# Substitutions in a nanobody against the human NLRP1 CARD domain

The target was the CARD domain of human NACHT, LRR and PYD domains-containing protein 1 (NLRP1).

Target sequence: DAPQLLHFVDQYREQLIARVTSVEVVLDKLHGQVLSQEQYERVLAENTRPSQMRKLFSLSQSWDRKCKDGLYQALKETHPHLIMELWEKG

Starting nanobody, numbered sequentially along the chain: EVQLVESGGGLVQPGGSLTLSCAASGSTISDYSMAWYRQAPGKKRELVAGINPDGLTVYMDSVKGRFTISRDNAKNSVYLQMNSLRAEDTAVYYCAAIIRRRGRRIDYWGQGTLVTVSS

Folding the sequences together gives this model.
């Protein structure tokens, strides 16, 4: 019963998909550091915000810890109240 | 089971600084999320800052840029550096340790330490 320690963004993947609204701003913060230009464009090409987040998370499966920390920081900067709520009540 | 003891509270002038400490015993805190909460008289307890086992942090808006939470797993301790203190920061500050086991969230609390910001 000792669970694997998930990174915060993976722990709350489904809530982030449903509740992140400013997806383009998050992607802009990841561009060039975490996402290549091609990956950035692939995510933006999705038709809806949830689909964009799902695509982002599909790319994140290969990320190391540093990249996932980058997503966390981008989310904290763009959606601070969502991140605080998930941390406290999630 | 973990026991938490806060220290470092006191009286300080506006603009001053304090460091709160939270010493844990009974279990190591390395797998725990740690938090500082505060409660002013007549108000509900509110999350001030939190730090996950992996070091990721959160802060309430009014303390962002002024307060810093940190952990020292070797000393089994958590700290809150409070700078640029304001009268509205006056409260009892509580350390909390949070862990999930078998799908259940378990919270442990200290007894609190009083911070008074007054001229």
């Amino acid at each position: 019963d000792a669970p694997q320690l998930l990174h915060f963004v993976d722990q709350y993947r489904e809530q982030l998909i449903a509740r992140v609204t400013s997806v383009e701003v998050v992607l802009d913060k990841l561009h060039g550091q975490v996402l290549s230009q091609e990956q950035y464009e692939r995510v933006l090409a999705e038709n809806t915000r949830p689909s964009q987040m799902r695509k982002l998370f599909s790319l994140s499966q290969s990320w190391d810890r540093k990249c996932k920390d980058g997503l966390y920081q981008a989310l904290k900067e763009t959606h601070p109240h969502l991140i605080m709520e998930l941390w406290e009540k999630g | 089971e973990v026991q938490l003891v806060e220290s470092g509270g006191g009286l300080v002038q506006p603009g001053g600084s304090l460091t709160l400490s939270c010493a844990a015993s009974g279990s190591t805190i390395s797998d725990y999320s740690m938090a500082w909460y505060r409660q002013a008289p007549g108000k509900k307890r509110e999350l001030v800052a939190g730090i996950n086992p992996d070091g990721l942090t959160v802060y309430m808006d009014s303390v962002k840029g002024r307060f810093t939470i940190s952990r020292d797993n070797a000393k089994n301790s958590v700290y809150l550096q409070m700078n640029s203190l304001r009268a509205e920061d006056t409260a009892v500050y509580y350390c909390a340790a949070i862990i999930r086991r078998r799908g259940r969230r378990i919270d442990y609390w200290g007894q609190g330490t009083l911070v008074t910001v007054s001229s």

All structures and binding outcomes here came from a prediction model, and none was measured.

## Y59I

Predicted binding was much stronger with Y59I, which became the baseline. Both tyrosine and isoleucine at this CDR2 position only grazed target M84, so local contacts did not explain the gain. Elsewhere, binder D31 came against target P3 and L5, and framework L47 gained a backbone hydrogen bond to target E88, while hydrogen bonds to target W87 and K76 were lost.

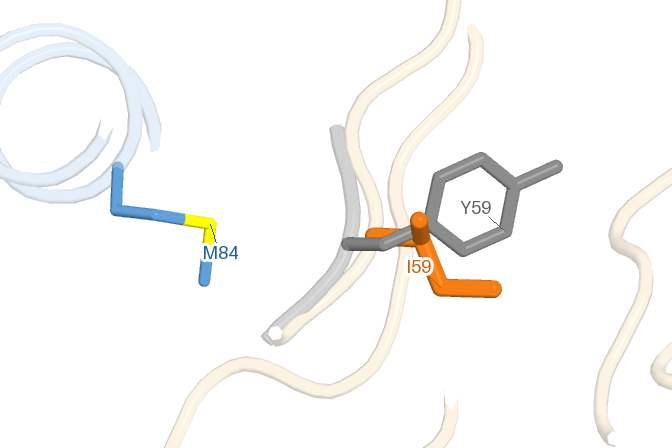
Y59I beside target M84, with the old side chain in gray, the new one in orange and the target in blue. Dashes in these pictures mark polar contacts in a single prediction; the text follows the consensus of the predictions, so the two can differ.

## I51V/R101W

This pair probably weakened predicted binding and was not kept. In CDR2, valine remained as marginal to target W87 as isoleucine had been. In CDR3, tryptophan traded arginine's hydrogen bond to the target D1 backbone for packing along target D1, A2 and P3. Binder D31 also lost its hold on target P3 and L5. Neither substitution was tested alone.

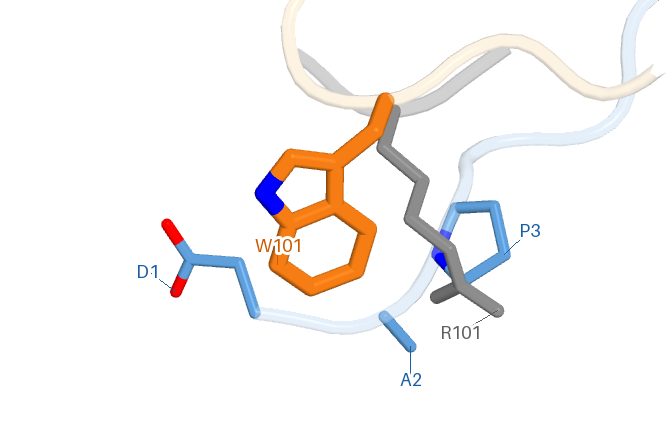
R101W with target D1, A2 and P3.

## G103L

G103L brought a large predicted loss, and the baseline stood. This CDR3 glycine had made a backbone hydrogen bond to target Q4, whereas leucine found no stable contact. Nearby binder residues I99 and R101 lost their contacts with target P3 and D1, respectively. Glycine may have allowed a loop shape that leucine could not easily adopt.

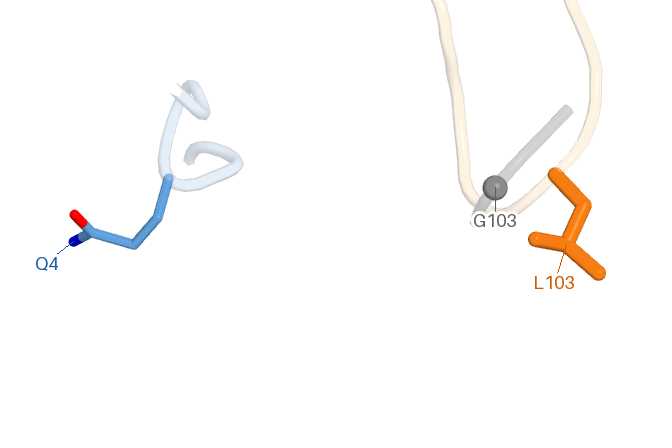
G103L with target Q4.

## D31Y/D54F

D31Y/D54F was predicted to strengthen binding and was carried forward. In CDR1, tyrosine kept aspartate's contacts with target P3 and L5 and added A2. In CDR2, phenylalanine gave up a salt bridge to target R65 but retained the packing and backbone hydrogen bond there, while reaching target L5, L6 and H7. Binder P53 also met target L5.

Covering this largely nonpolar stretch with aromatic rings plausibly outweighed the lost charge pair, although this variant could not divide the credit between them.

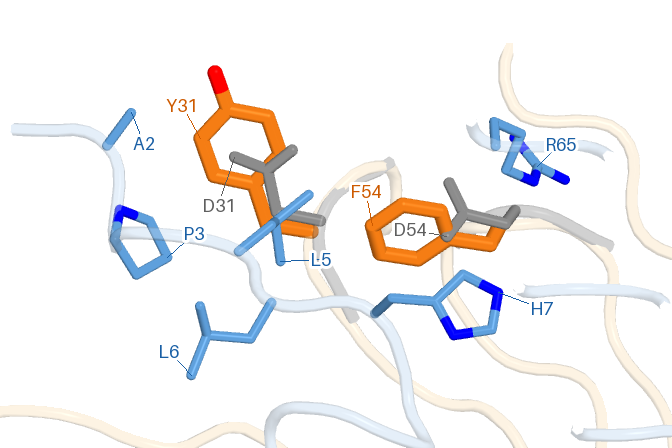
D31Y/D54F with target A2, P3, L5, L6, H7 and R65.

## I51F

Predicted binding was far weaker with I51F, so isoleucine stayed. The larger CDR2 side chain still only skimmed target W87, while binder Y31 lost contact with target L5 and binder I99 with target P3. Position 51 usually faces into a nanobody's fold, so a bulky ring may have displaced the binding loops from within.

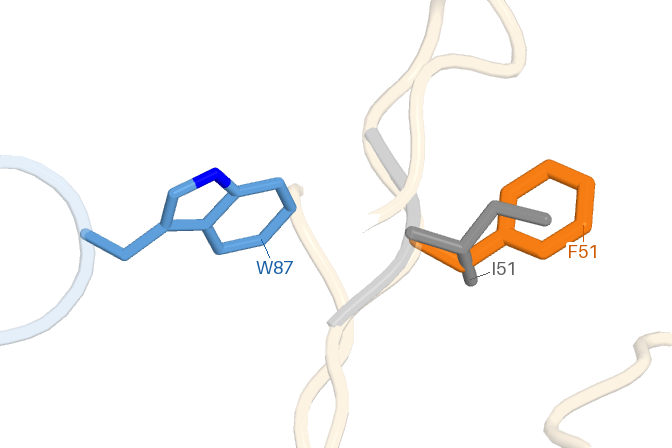
I51F with target W87.

## Y31F

Y31F was predicted to be tolerated, with essentially no change, and the baseline kept tyrosine. Phenylalanine still lay against target P3 and L5, though no longer A2. This suggested that the hydroxyl and the target A2 contact contributed little.

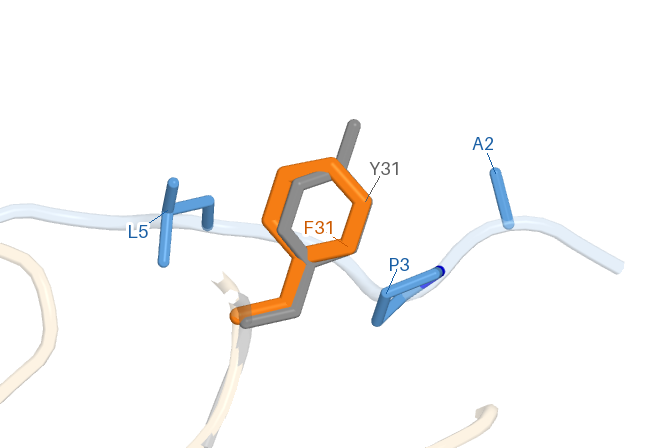
Y31F with target A2, P3 and L5.

## V58F

V58F left predicted binding about the same and was not adopted. Either CDR2 side chain rested against target M84 and W87. With phenylalanine, binder L47 lost its contact with target M84 and its backbone hydrogen bond to target E88, while binder R105 reached target K89. The ring may simply have redistributed contacts on a patch that was already covered.

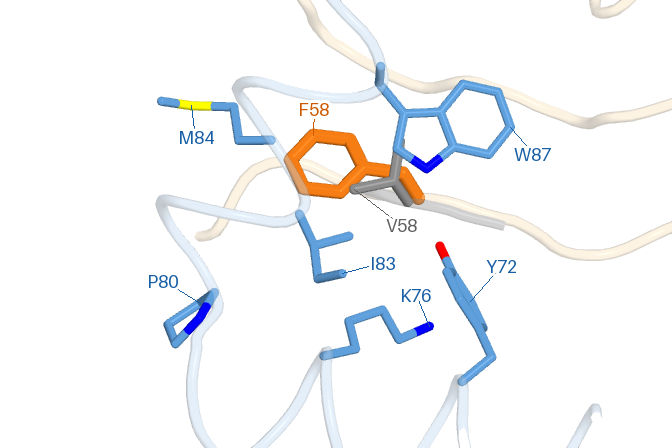
V58F with target Y72, K76, P80, I83, M84 and W87.

## I59Y

Restoring tyrosine with I59Y gave a slight predicted gain and set a new baseline. Both residues barely reached target M84, and no other contact changed to explain the result. Since the opposite substitution had given a large predicted gain before D31Y/D54F, the preference here apparently depended on the surrounding sequence.

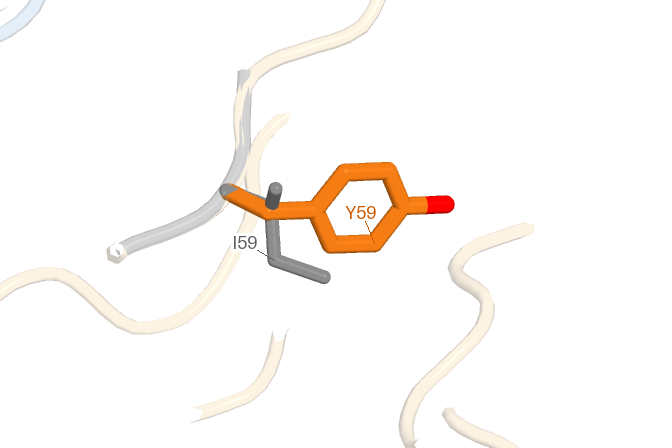
I59Y, with no target residue near enough to be drawn.

## L56I

L56I was predicted to be highly damaging and was dropped. Leucine in CDR2 had lain against target D69 and Y72. Isoleucine kept the latter contact but touched target H7 in place of D69. The two side chains are isomers, so shape was the likely cause: branching next to the backbone may have spoiled the fit against this target helix.

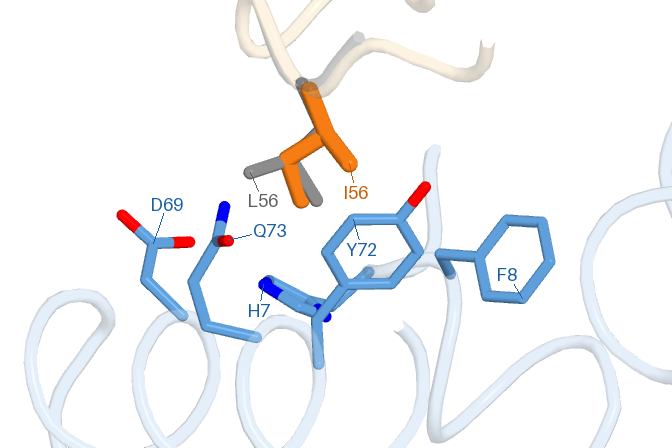
L56I with target H7, F8, D69, Y72 and Q73.

## Y31G/F54D

A large predicted loss followed Y31G/F54D, leaving the baseline in place. Glycine lost target P3 and only brushed L5. Aspartate recovered the salt bridge to target R65, but gave up target L5, L6 and H7 and sat near the negative charge of target D69. Lost nonpolar packing and charge repulsion could both have contributed, and the variant did not separate the two substitutions.

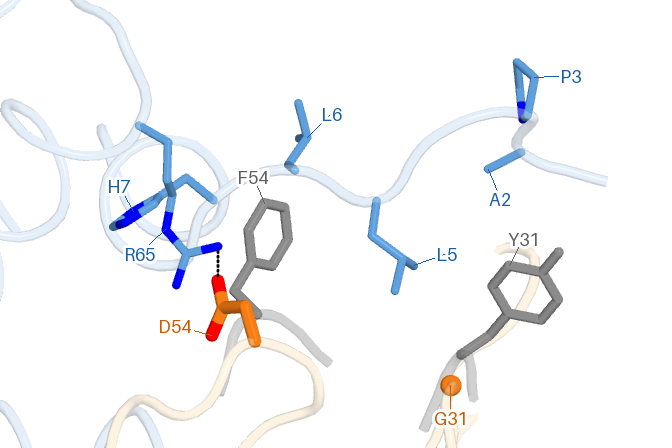
Y31G/F54D with target A2, P3, L5, L6, H7 and R65.

## F54L

With F54L, predicted binding was slightly weaker, so phenylalanine was retained. Leucine preserved the contact with target L5 and the backbone hydrogen bond to target R65, but lost the packing against target L6, H7 and R65. The small penalty suggested that a smaller hydrophobic side chain could do much of the job, with the ring's wider reach adding a little.

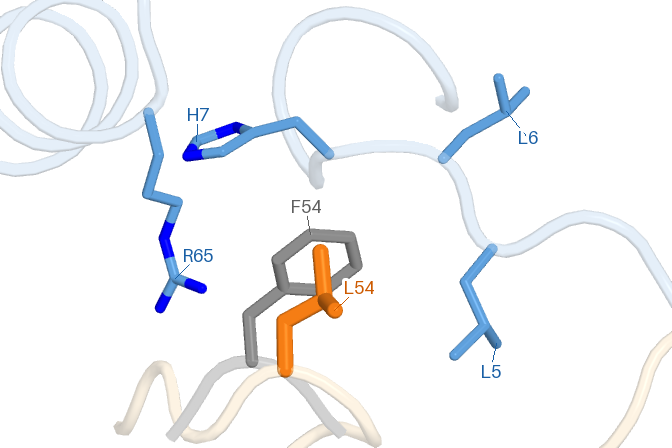
F54L with target L5, L6, H7 and R65.

## N52W

N52W was predicted to weaken binding and was not carried forward. Asparagine in CDR2 had touched target W87. Tryptophan kept that contact, spread across target H7, F8, Q11 and Y12, and hydrogen-bonded to the target L6 backbone. Meanwhile, binder F54 lost target L6 and H7. The two rings probably competed for the same surface, so the added contacts came at a neighbor's expense.

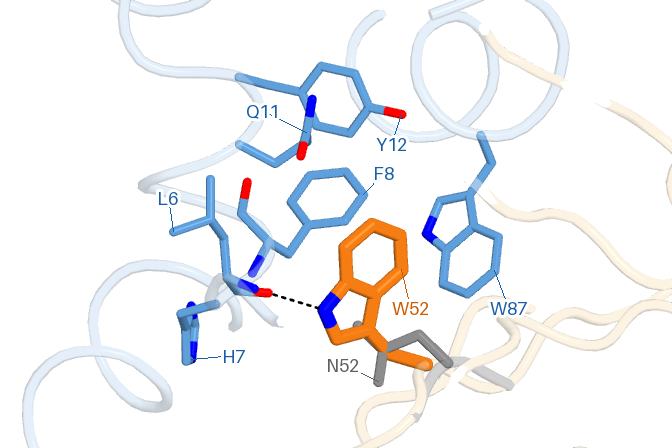
N52W with target L6, H7, F8, Q11, Y12 and W87.

## Y31F/F54Q

This combination produced a predicted loss, and the baseline was unchanged. Binder F31 maintained the contacts with target P3 and L5. Glutamine held on to target R65 but lost target L5, L6 and H7, and binder P53 also parted from target L5. Because Y31F alone had been neutral on an earlier baseline, the polar residue at 54 was the likelier cause.

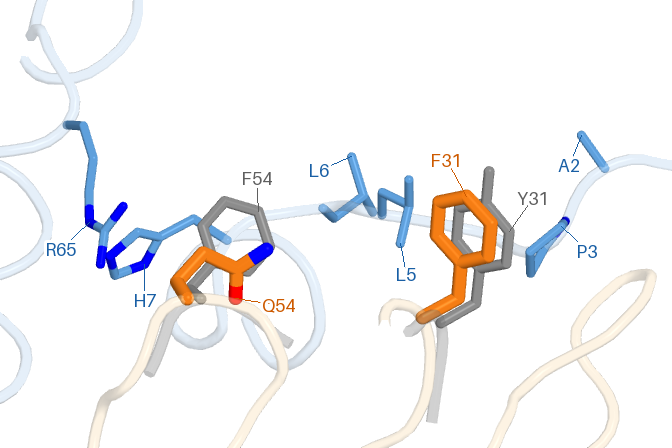
Y31F/F54Q with target A2, P3, L5, L6, H7 and R65.

## R105L

Predicted binding was far weaker with R105L, and arginine stayed. This CDR3 residue had hydrogen-bonded to the backbone of target W87 and E88, at the end of a helix where exposed carbonyls suit a positively charged donor. A leucine side chain cannot make such bonds. However, its placement could not be modelled reliably, so this explanation was an inference from arginine's contacts alone.

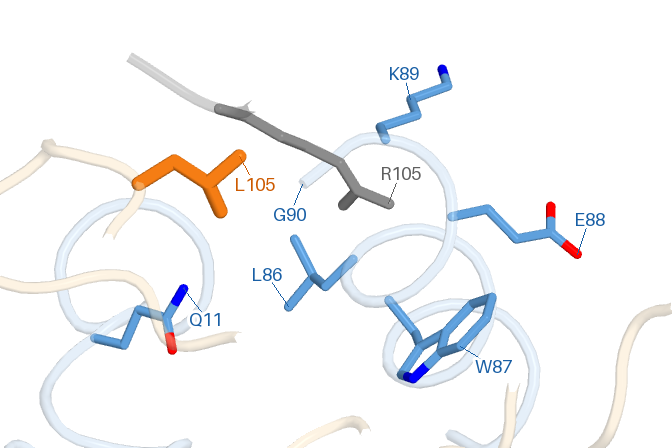
R105L with target Q11, L86, W87, E88, K89 and G90.

## V58W/R105N

V58W/R105N was predicted to be severely damaging and was not kept. Tryptophan contacted target M84 and W87, as valine had. Asparagine touched target G90 and hydrogen-bonded to its backbone, replacing arginine's bonds to target W87 and E88. Binder R100 lost its own bond to target G90 and shifted toward target Q4 and L6, while binder L47 lost target M84 and binder Y31 lost target P3.

Removing arginine was a plausible cause given R105L, but crowding by tryptophan could not be excluded.

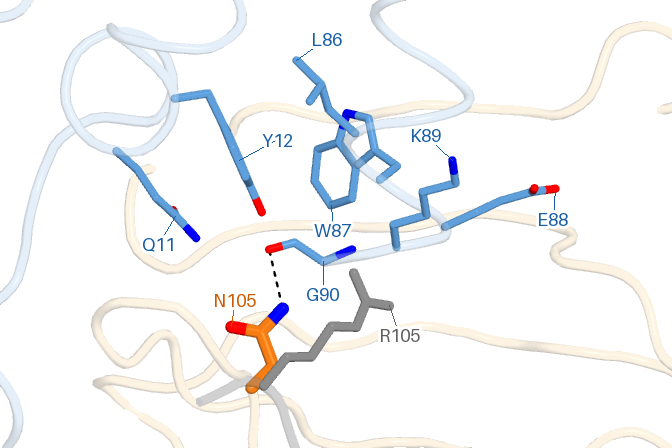
R105N with target Q11, Y12, L86, W87, E88, K89 and G90.

## The best design and what the target favors

The best design was the baseline reached with I59Y, which differed from the start only by D31Y/D54F. Its predicted binding was much stronger than the starting nanobody's, and its interface was modelled with confidence.

Final sequence: EVQLVESGGGLVQPGGSLTLSCAASGSTISYYSMAWYRQAPGKKRELVAGINPFGLTVYMDSVKGRFTISRDNAKNSVYLQMNSLRAEDTAVYYCAAIIRRRGRRIDYWGQGTLVTVSS

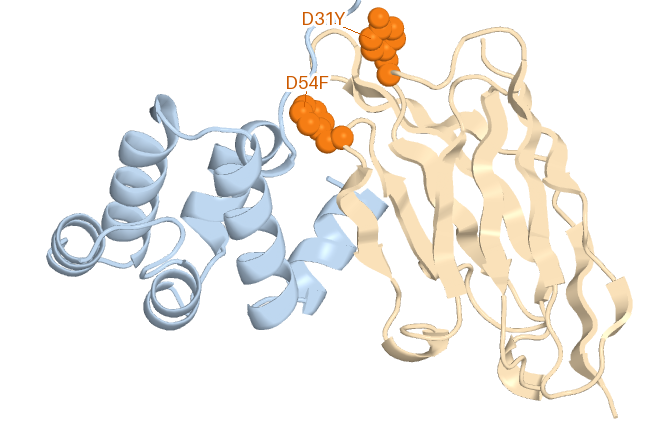
The final complex, with the target in pale blue, the binder in pale orange and the side chains changed by D31Y/D54F as orange spheres.

The predictions favored aromatic cover for the target's N-terminal loop. Binder position 31 met target P3 and L5, with tyrosine and phenylalanine serving about equally. At binder position 54, phenylalanine spanned target L5, L6, H7 and R65, with leucine a close second.

In the model, binder L47 and V58 covered target M84 and W87, with binder N52 also against that tryptophan. Binder L56 fitted against target D69 and Y72, beside backbone hydrogen bonds from binder T57 to target Y72 and K76. At the target's C-terminus, binder R105 bonded to the backbone of W87 and E88, and binder R100 to that of G90. Binder L47, T57 and R100 were never varied, so their importance was inferred only from contacts.

On the binder, the predictions favored keeping a compact residue at 52, leucine at 56, a hydrophobic residue such as valine or phenylalanine at 58, glycine at 103 and arginine at 105. They disfavored bulky rings at 51 or 52, β-branched isoleucine at 56, and variants with a polar or acidic residue at 54, even when it offered a salt bridge.